# Minibinder substitutions against a 3CxxC-type domain-containing protein

The target was a 3CxxC-type domain-containing protein from Archelosauria.

Target sequence: EMQTLTMDSWREMFYEKIDEVKPQDKWDLTMHQDLDYNVLEPGWVQSVQEHAFASFQCSRCHHSWSSAQVVVLFHMYLDPHRRKSRVKMRVFRQECYECSEGNLEKPHFQEESVRRILAHLVNSIREKCYGEFVDHSQLAEVTVSGWPHGPHRSDHCEACRLGI

Starting minibinder: QPFYHHKLVLYLDFMEEALSFMRNMIKQGTANEHDVEMWKYILKEIGKNKKLSKEQKELYKQMKKAYKEMVKQVKAKQ

All structures and binding outcomes here are computed predictions, with no measured affinities behind them.

## 1. Mutant F21L

With F21L in place, binding was expected to increase relative to the starting design. In the binder's first helix, Phe21 had packed against target Phe53, Ala54, Ser66 and Gln110, whereas Leu21 reached only Phe53. Binder Phe14 gained contact with target Arg116, but contacts were lost elsewhere too, leaving the improvement unexplained. This mutant became the working design.

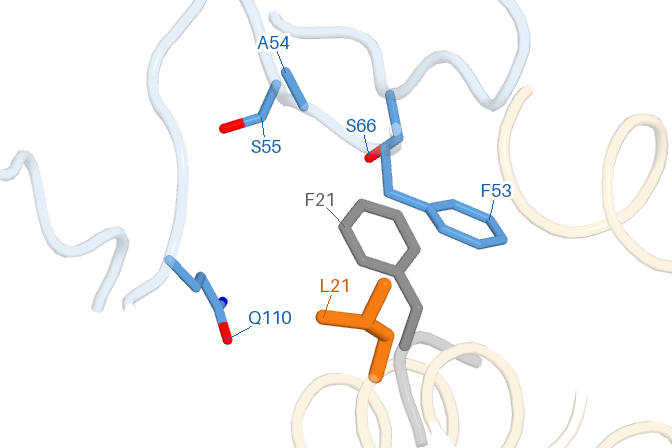
F21L with target Phe53, Ala54, Ser66 and Gln110, showing the old side chain in gray, the new in orange and target residues in blue. Dashes in these pictures mark polar contacts in a single prediction; a bond that most other predictions lack is treated as absent in the text.

## 2. Mutant F14L

In predicted binding, F14L greatly underperformed the working design and was dropped. Leucine at this first-helix position touched the same target residues as phenylalanine, Phe53 and Arg116. The contacts gave no explanation, though a flat aromatic ring may suit those neighbors better than a smaller, branched side chain.

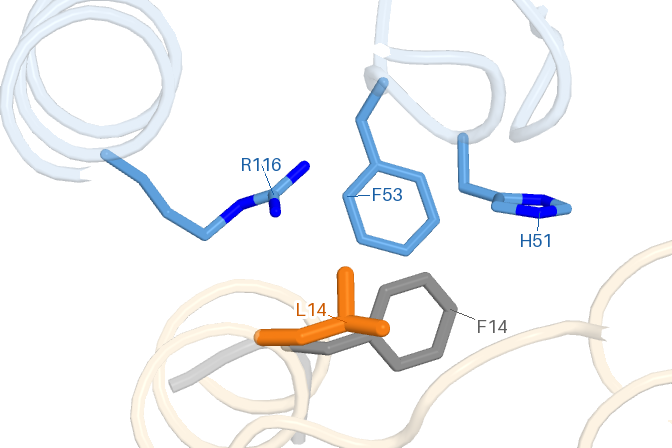
F14L with target His51, Phe53 and Arg116.

## 3. Mutant H5K/A18I

With H5K and A18I, predicted affinity fell sharply, and neither was kept. Position 5, in the binder's strand, made no lasting target contact as histidine or lysine. In the first helix, Ile18 lay against target Phe53 as alanine had, while binder Glu17 lost contact with target Glu112. Isoleucine may have crowded the site, but the two effects could not be separated.

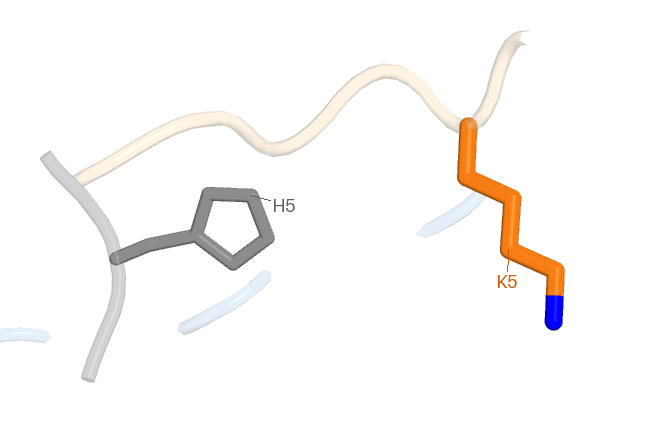
H5K, with the old binder laid onto the new pose and no target residue near enough to draw.

## 4. Mutant H34Q/E45Q

For modelled binding, H34Q with E45Q was highly beneficial. Both lay in the binder's second helix. His34 had rested on target Trp65, Tyr97 and Pro151; Gln34 kept Trp65 and hydrogen-bonded to the Ser66 backbone. Glu45 had grazed target Thr143, and uncharged Gln45 brushed Val142 through Val144. Neither substitution could be credited alone, and both entered the working design.

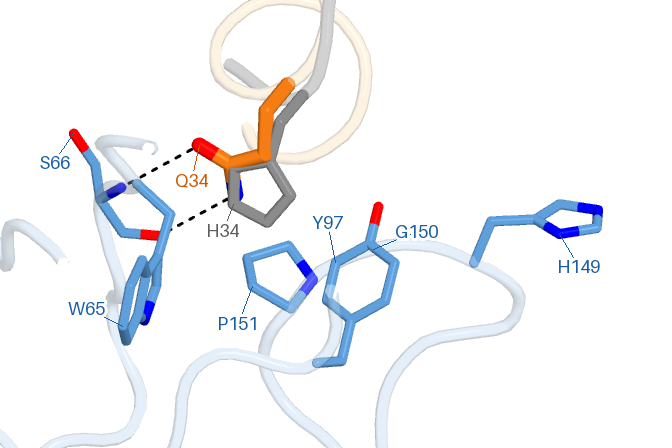
H34Q with target Trp65, Ser66, Tyr97 and Pro151.

## 5. Mutant A18M/Q28N

A18M with Q28N greatly diminished predicted binding, and the pair was discarded. Met18 still met target Phe53, and position 28, later in the same helix, had no stable target contact before or after. The backbone hydrogen bond between binder His6 and target Val144 disappeared. The longer methionine may have shifted the binder, though it was not tested alone.

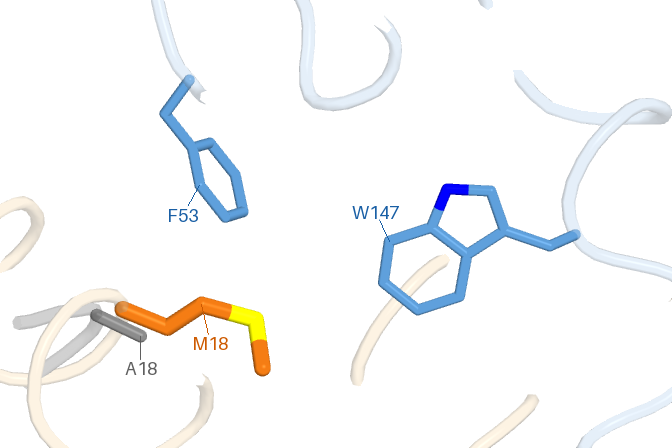
A18M with target Phe53 and Trp147.

## 6. Mutant M25L/Q28N

Predictions placed M25L with Q28N below the working design, which stayed unchanged. In the first helix, Met25 had lightly touched target Ser66, but neither Leu25 nor Asn28 held a target contact. Binder Ala18 also came away from target Phe53. This suggested looser helix packing, without showing which substitution caused it.

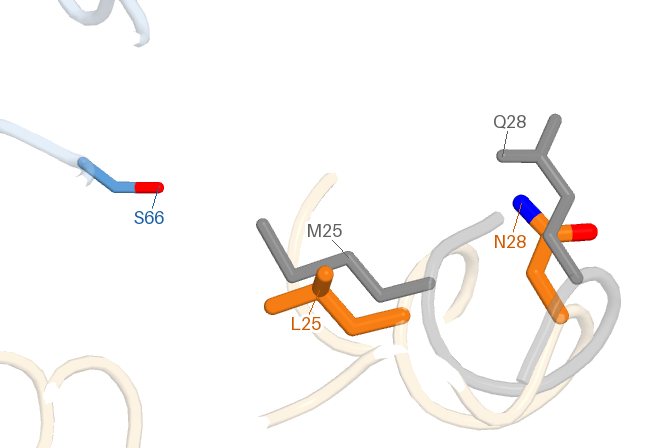
M25L and Q28N with target Ser66.

## 7. Mutant N49Y

Once N49Y was introduced, binding was expected to decrease, so it was not retained. Asn49, in a binder loop, had hydrogen-bonded to the backbone of target Glu141 and packed against Val142. Tyr49 lay against Ala140 and Val142 instead, and binder Lys7 lost contact with target Glu141. The bulky ring may have fitted poorly beside this target strand.

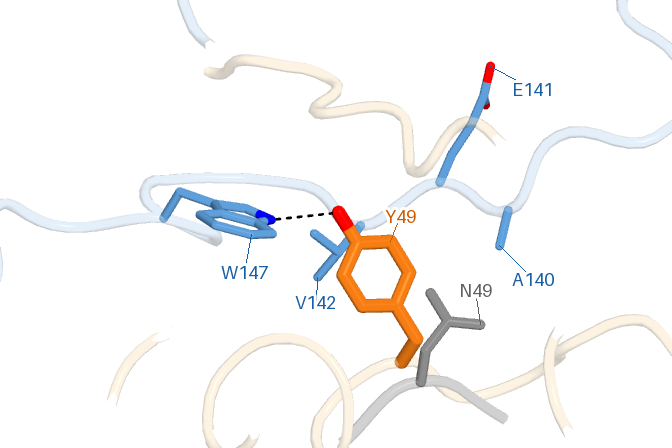
N49Y with target Ala140, Glu141 and Val142.

## 8. Mutant A18M/N49A

The computed binding of A18M with N49A fell far short of the working design, and the mutant was set aside. Met18 lost alanine's contact with target Phe53. Ala49 gave up the hydrogen bond to the target's Glu141 backbone and only skimmed Val142. New contacts from binder Phe3 and Leu8 evidently did not compensate.

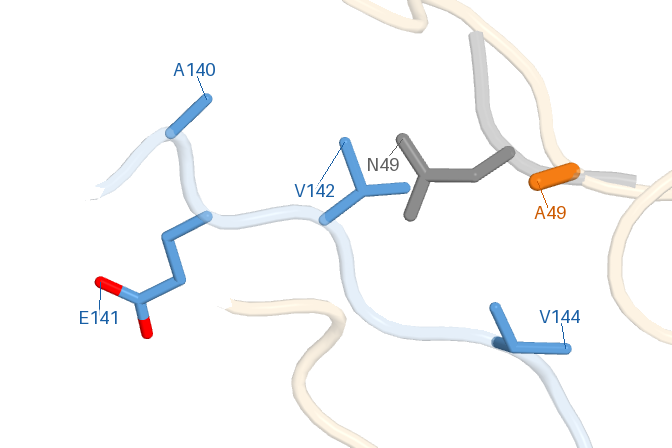
N49A with target Ala140, Glu141, Val142 and Val144.

## 9. Mutant E37F

With E37F, predicted affinity fell, and glutamate stayed. Glu37, in the second helix, had no persistent target contact, and Phe37 only grazed target His149. The contacts did not explain the decline, although a largely exposed hydrophobic ring would have had little to gain there.

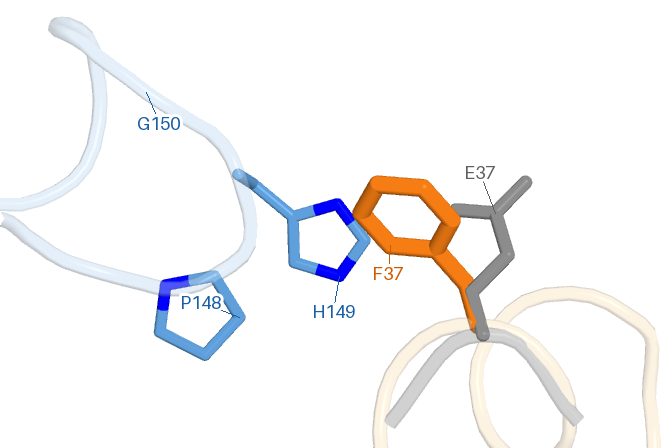
E37F with target Pro148, His149 and Gly150.

## 10. Mutant D13K/M38K

D13K with M38K was severely detrimental to predicted binding and was rejected. Asp13, in the first helix, had packed against target Arg116 and hydrogen-bonded to His120. Met38, in the second, had covered target Ser66, Ser67 and Trp147. The mutant could not be placed reliably on the target, so its contacts were unknown. Either a positive charge near Arg116 or a charge replacing packed methionine could have been responsible.

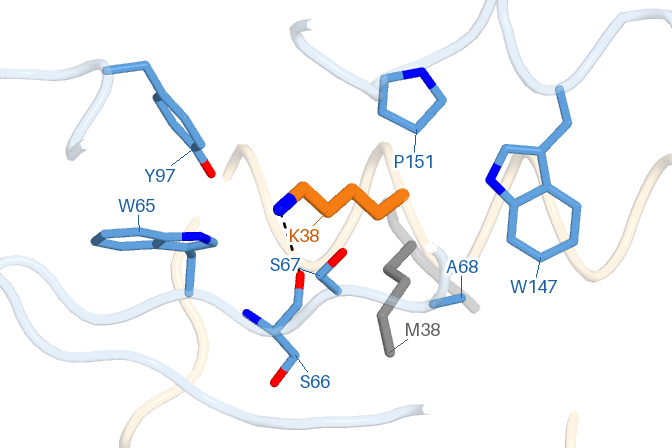
M38K with target Ser66, Ser67 and Trp147.

## 11. Mutant D13N

D13N strongly diminished modelled binding and was not carried forward. Asn13 still touched target Arg116 but lost the hydrogen bond to His120. Because asparagine is close to aspartate in size, the result suggested that the negative carboxylate mattered beside these two residues of the target helix.

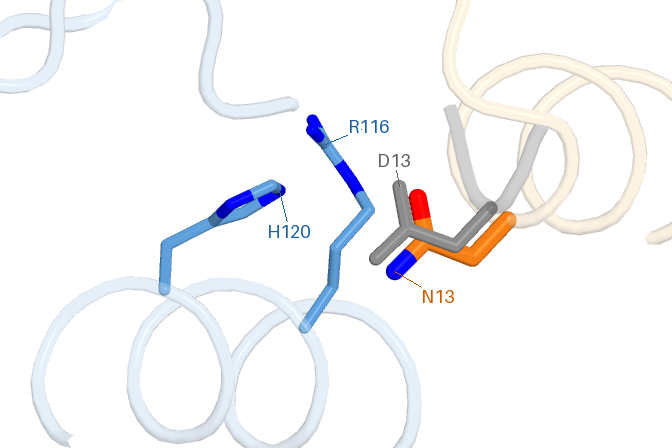
D13N with target Arg116 and His120.

## 12. Mutant N49A

N49A alone was predicted to rank above the working design, and replaced it. Ala49 again lost the hydrogen bond to target Glu141 and only brushed Val142. Binder Lys7 lost its salt bridge to Glu141, but Val9 gained contact with that target residue, and binder Tyr41 hydrogen-bonded to the target's Ser145 backbone. A small side chain may have let the chains settle together, consistent with tyrosine's poorer showing. The result also pointed to A18M as the liability in mutant 8.

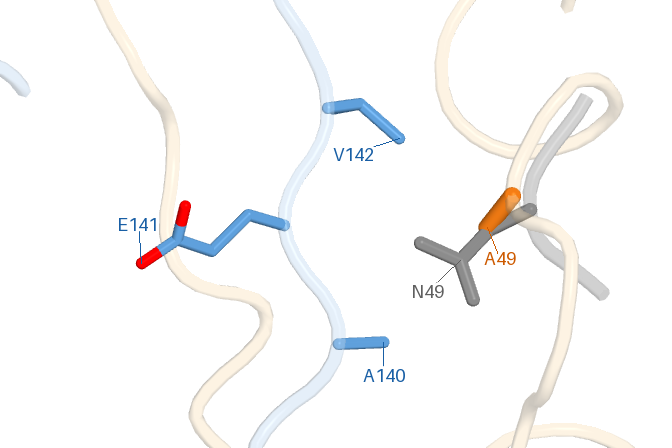
N49A with target Ala140, Glu141 and Val142.

## 13. Mutant P2W

With P2W, binding was expected to stay about level with the working design, which was retained. Pro2, near the binder's N-terminus, had grazed target Ser154, while Trp2 found no steady partner. Binder Lys7 regained its salt bridge to target Glu141 and binder Tyr41 met target Trp147, without evident benefit.

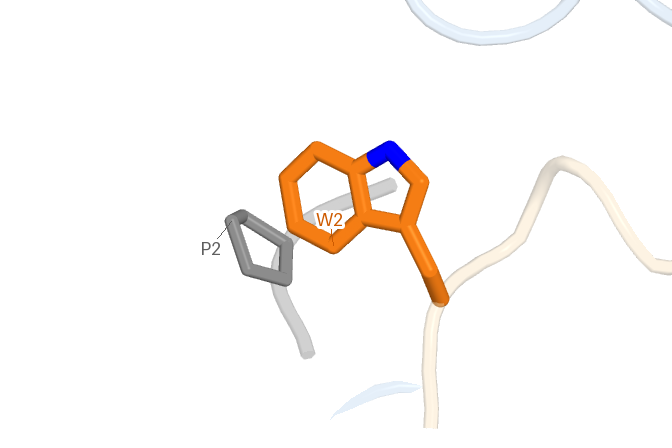
P2W, with the old binder laid onto the new pose and no target residue near enough to draw.

## 14. Mutant H5E

The predicted binding of H5E roughly paralleled the working design, and histidine was kept. His5 had come to rest against target Thr143, and Glu5 touched both Thr143 and Ser145. These small polar neighbors apparently tolerated either side chain on the binder's strand.

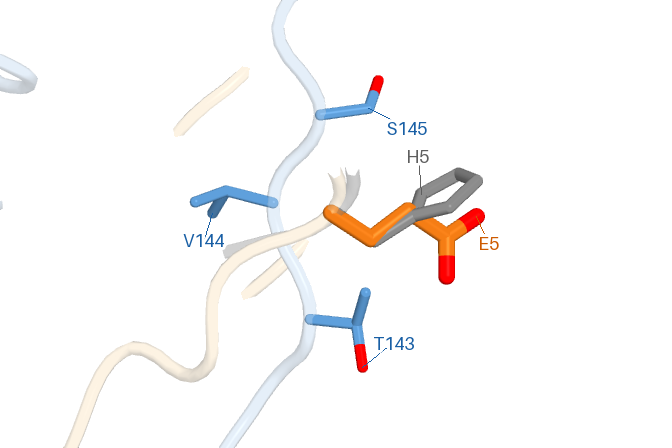
H5E with target Thr143, Val144 and Ser145.

## 15. Mutant Q34A

With Q34A, predicted affinity stayed about where it was, and Gln34 remained. Alanine lost the hydrogen bond to the target's Ser66 backbone and made only light contact with target His63, Ser64, Trp65 and Tyr97. That bond therefore seemed dispensable, so the gain in mutant 4 may have come from removing histidine, from E45Q, or from both.

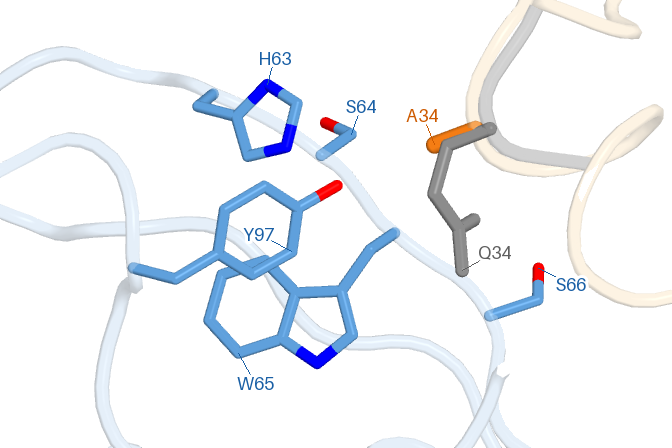
Q34A with target Ser64, Trp65, Ser66 and Tyr97.

## 16. Mutant E17Q

For computed binding, E17Q was highly detrimental, and it was not adopted. In the first helix, Gln17 kept glutamate's packing against target Phe53, Glu112 and Ser113 and its hydrogen bond to Ser113, but lost the salt bridge to Arg116. Binder His6 and Gln34 also lost hydrogen bonds to the target backbone. Binder Asp13 took up a salt bridge with Arg116, yet the charge at position 17 still appeared necessary.

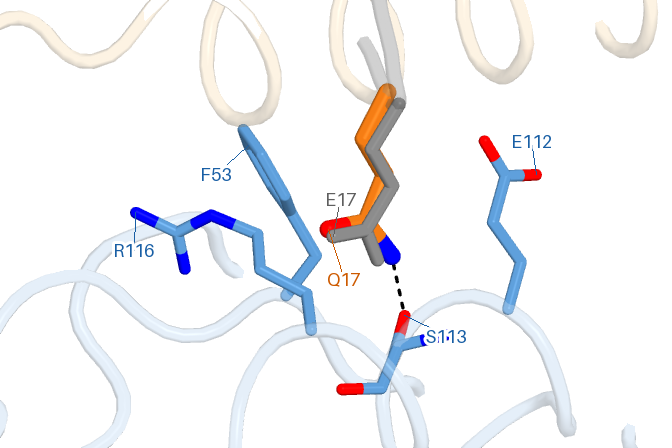
E17Q with target Phe53, Glu112, Ser113 and Arg116.

## The final design and what the target favored

Mutant 12 was the best overall, carrying F21L, H34Q, E45Q and N49A. It was predicted to bind far better than the starting design, with a confidently modelled interface.

Final minibinder: QPFYHHKLVLYLDFMEEALSLMRNMIKQGTANEQDVEMWKYILKQIGKAKKLSKEQKELYKQMKKAYKEMVKQVKAKQ

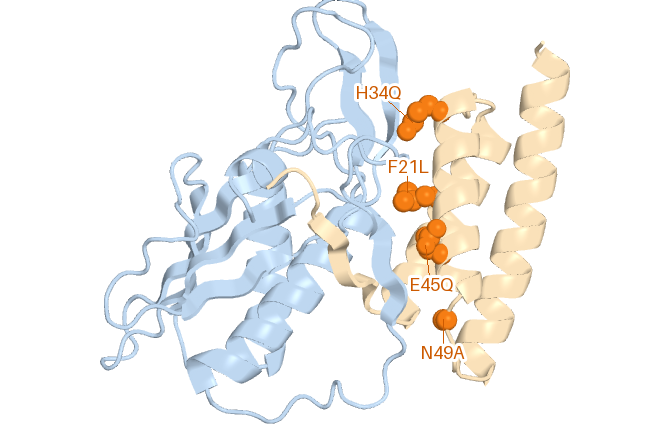
The final complex, with the target pale blue, the binder pale orange and side chains differing from the start as orange spheres.

The predictions favored acidic binder residues facing the target helix: Asp13 by Arg116 and His120, and Glu17 by Ser113 and Arg116. Around target Phe53, they favored aromatic Phe14, small Ala18 and leucine over phenylalanine at 21. Binder residues 4, 6, 8 and 10 paired through their backbones with the target's Ala140 to Gly146 stretch, beside which alanine did best at binder position 49. In the second helix, Met38 packed against target Ser66 and Ser67, and the Gln34/Gln45 pair was favored, although alanine served about as well at 34.

Binder positions 2 and 5 tolerated the single substitutions tried. The predictions argued against neutralizing Asp13 or Glu17, shrinking Phe14 to leucine, enlarging Ala18, or placing aromatic rings at 37 or 49.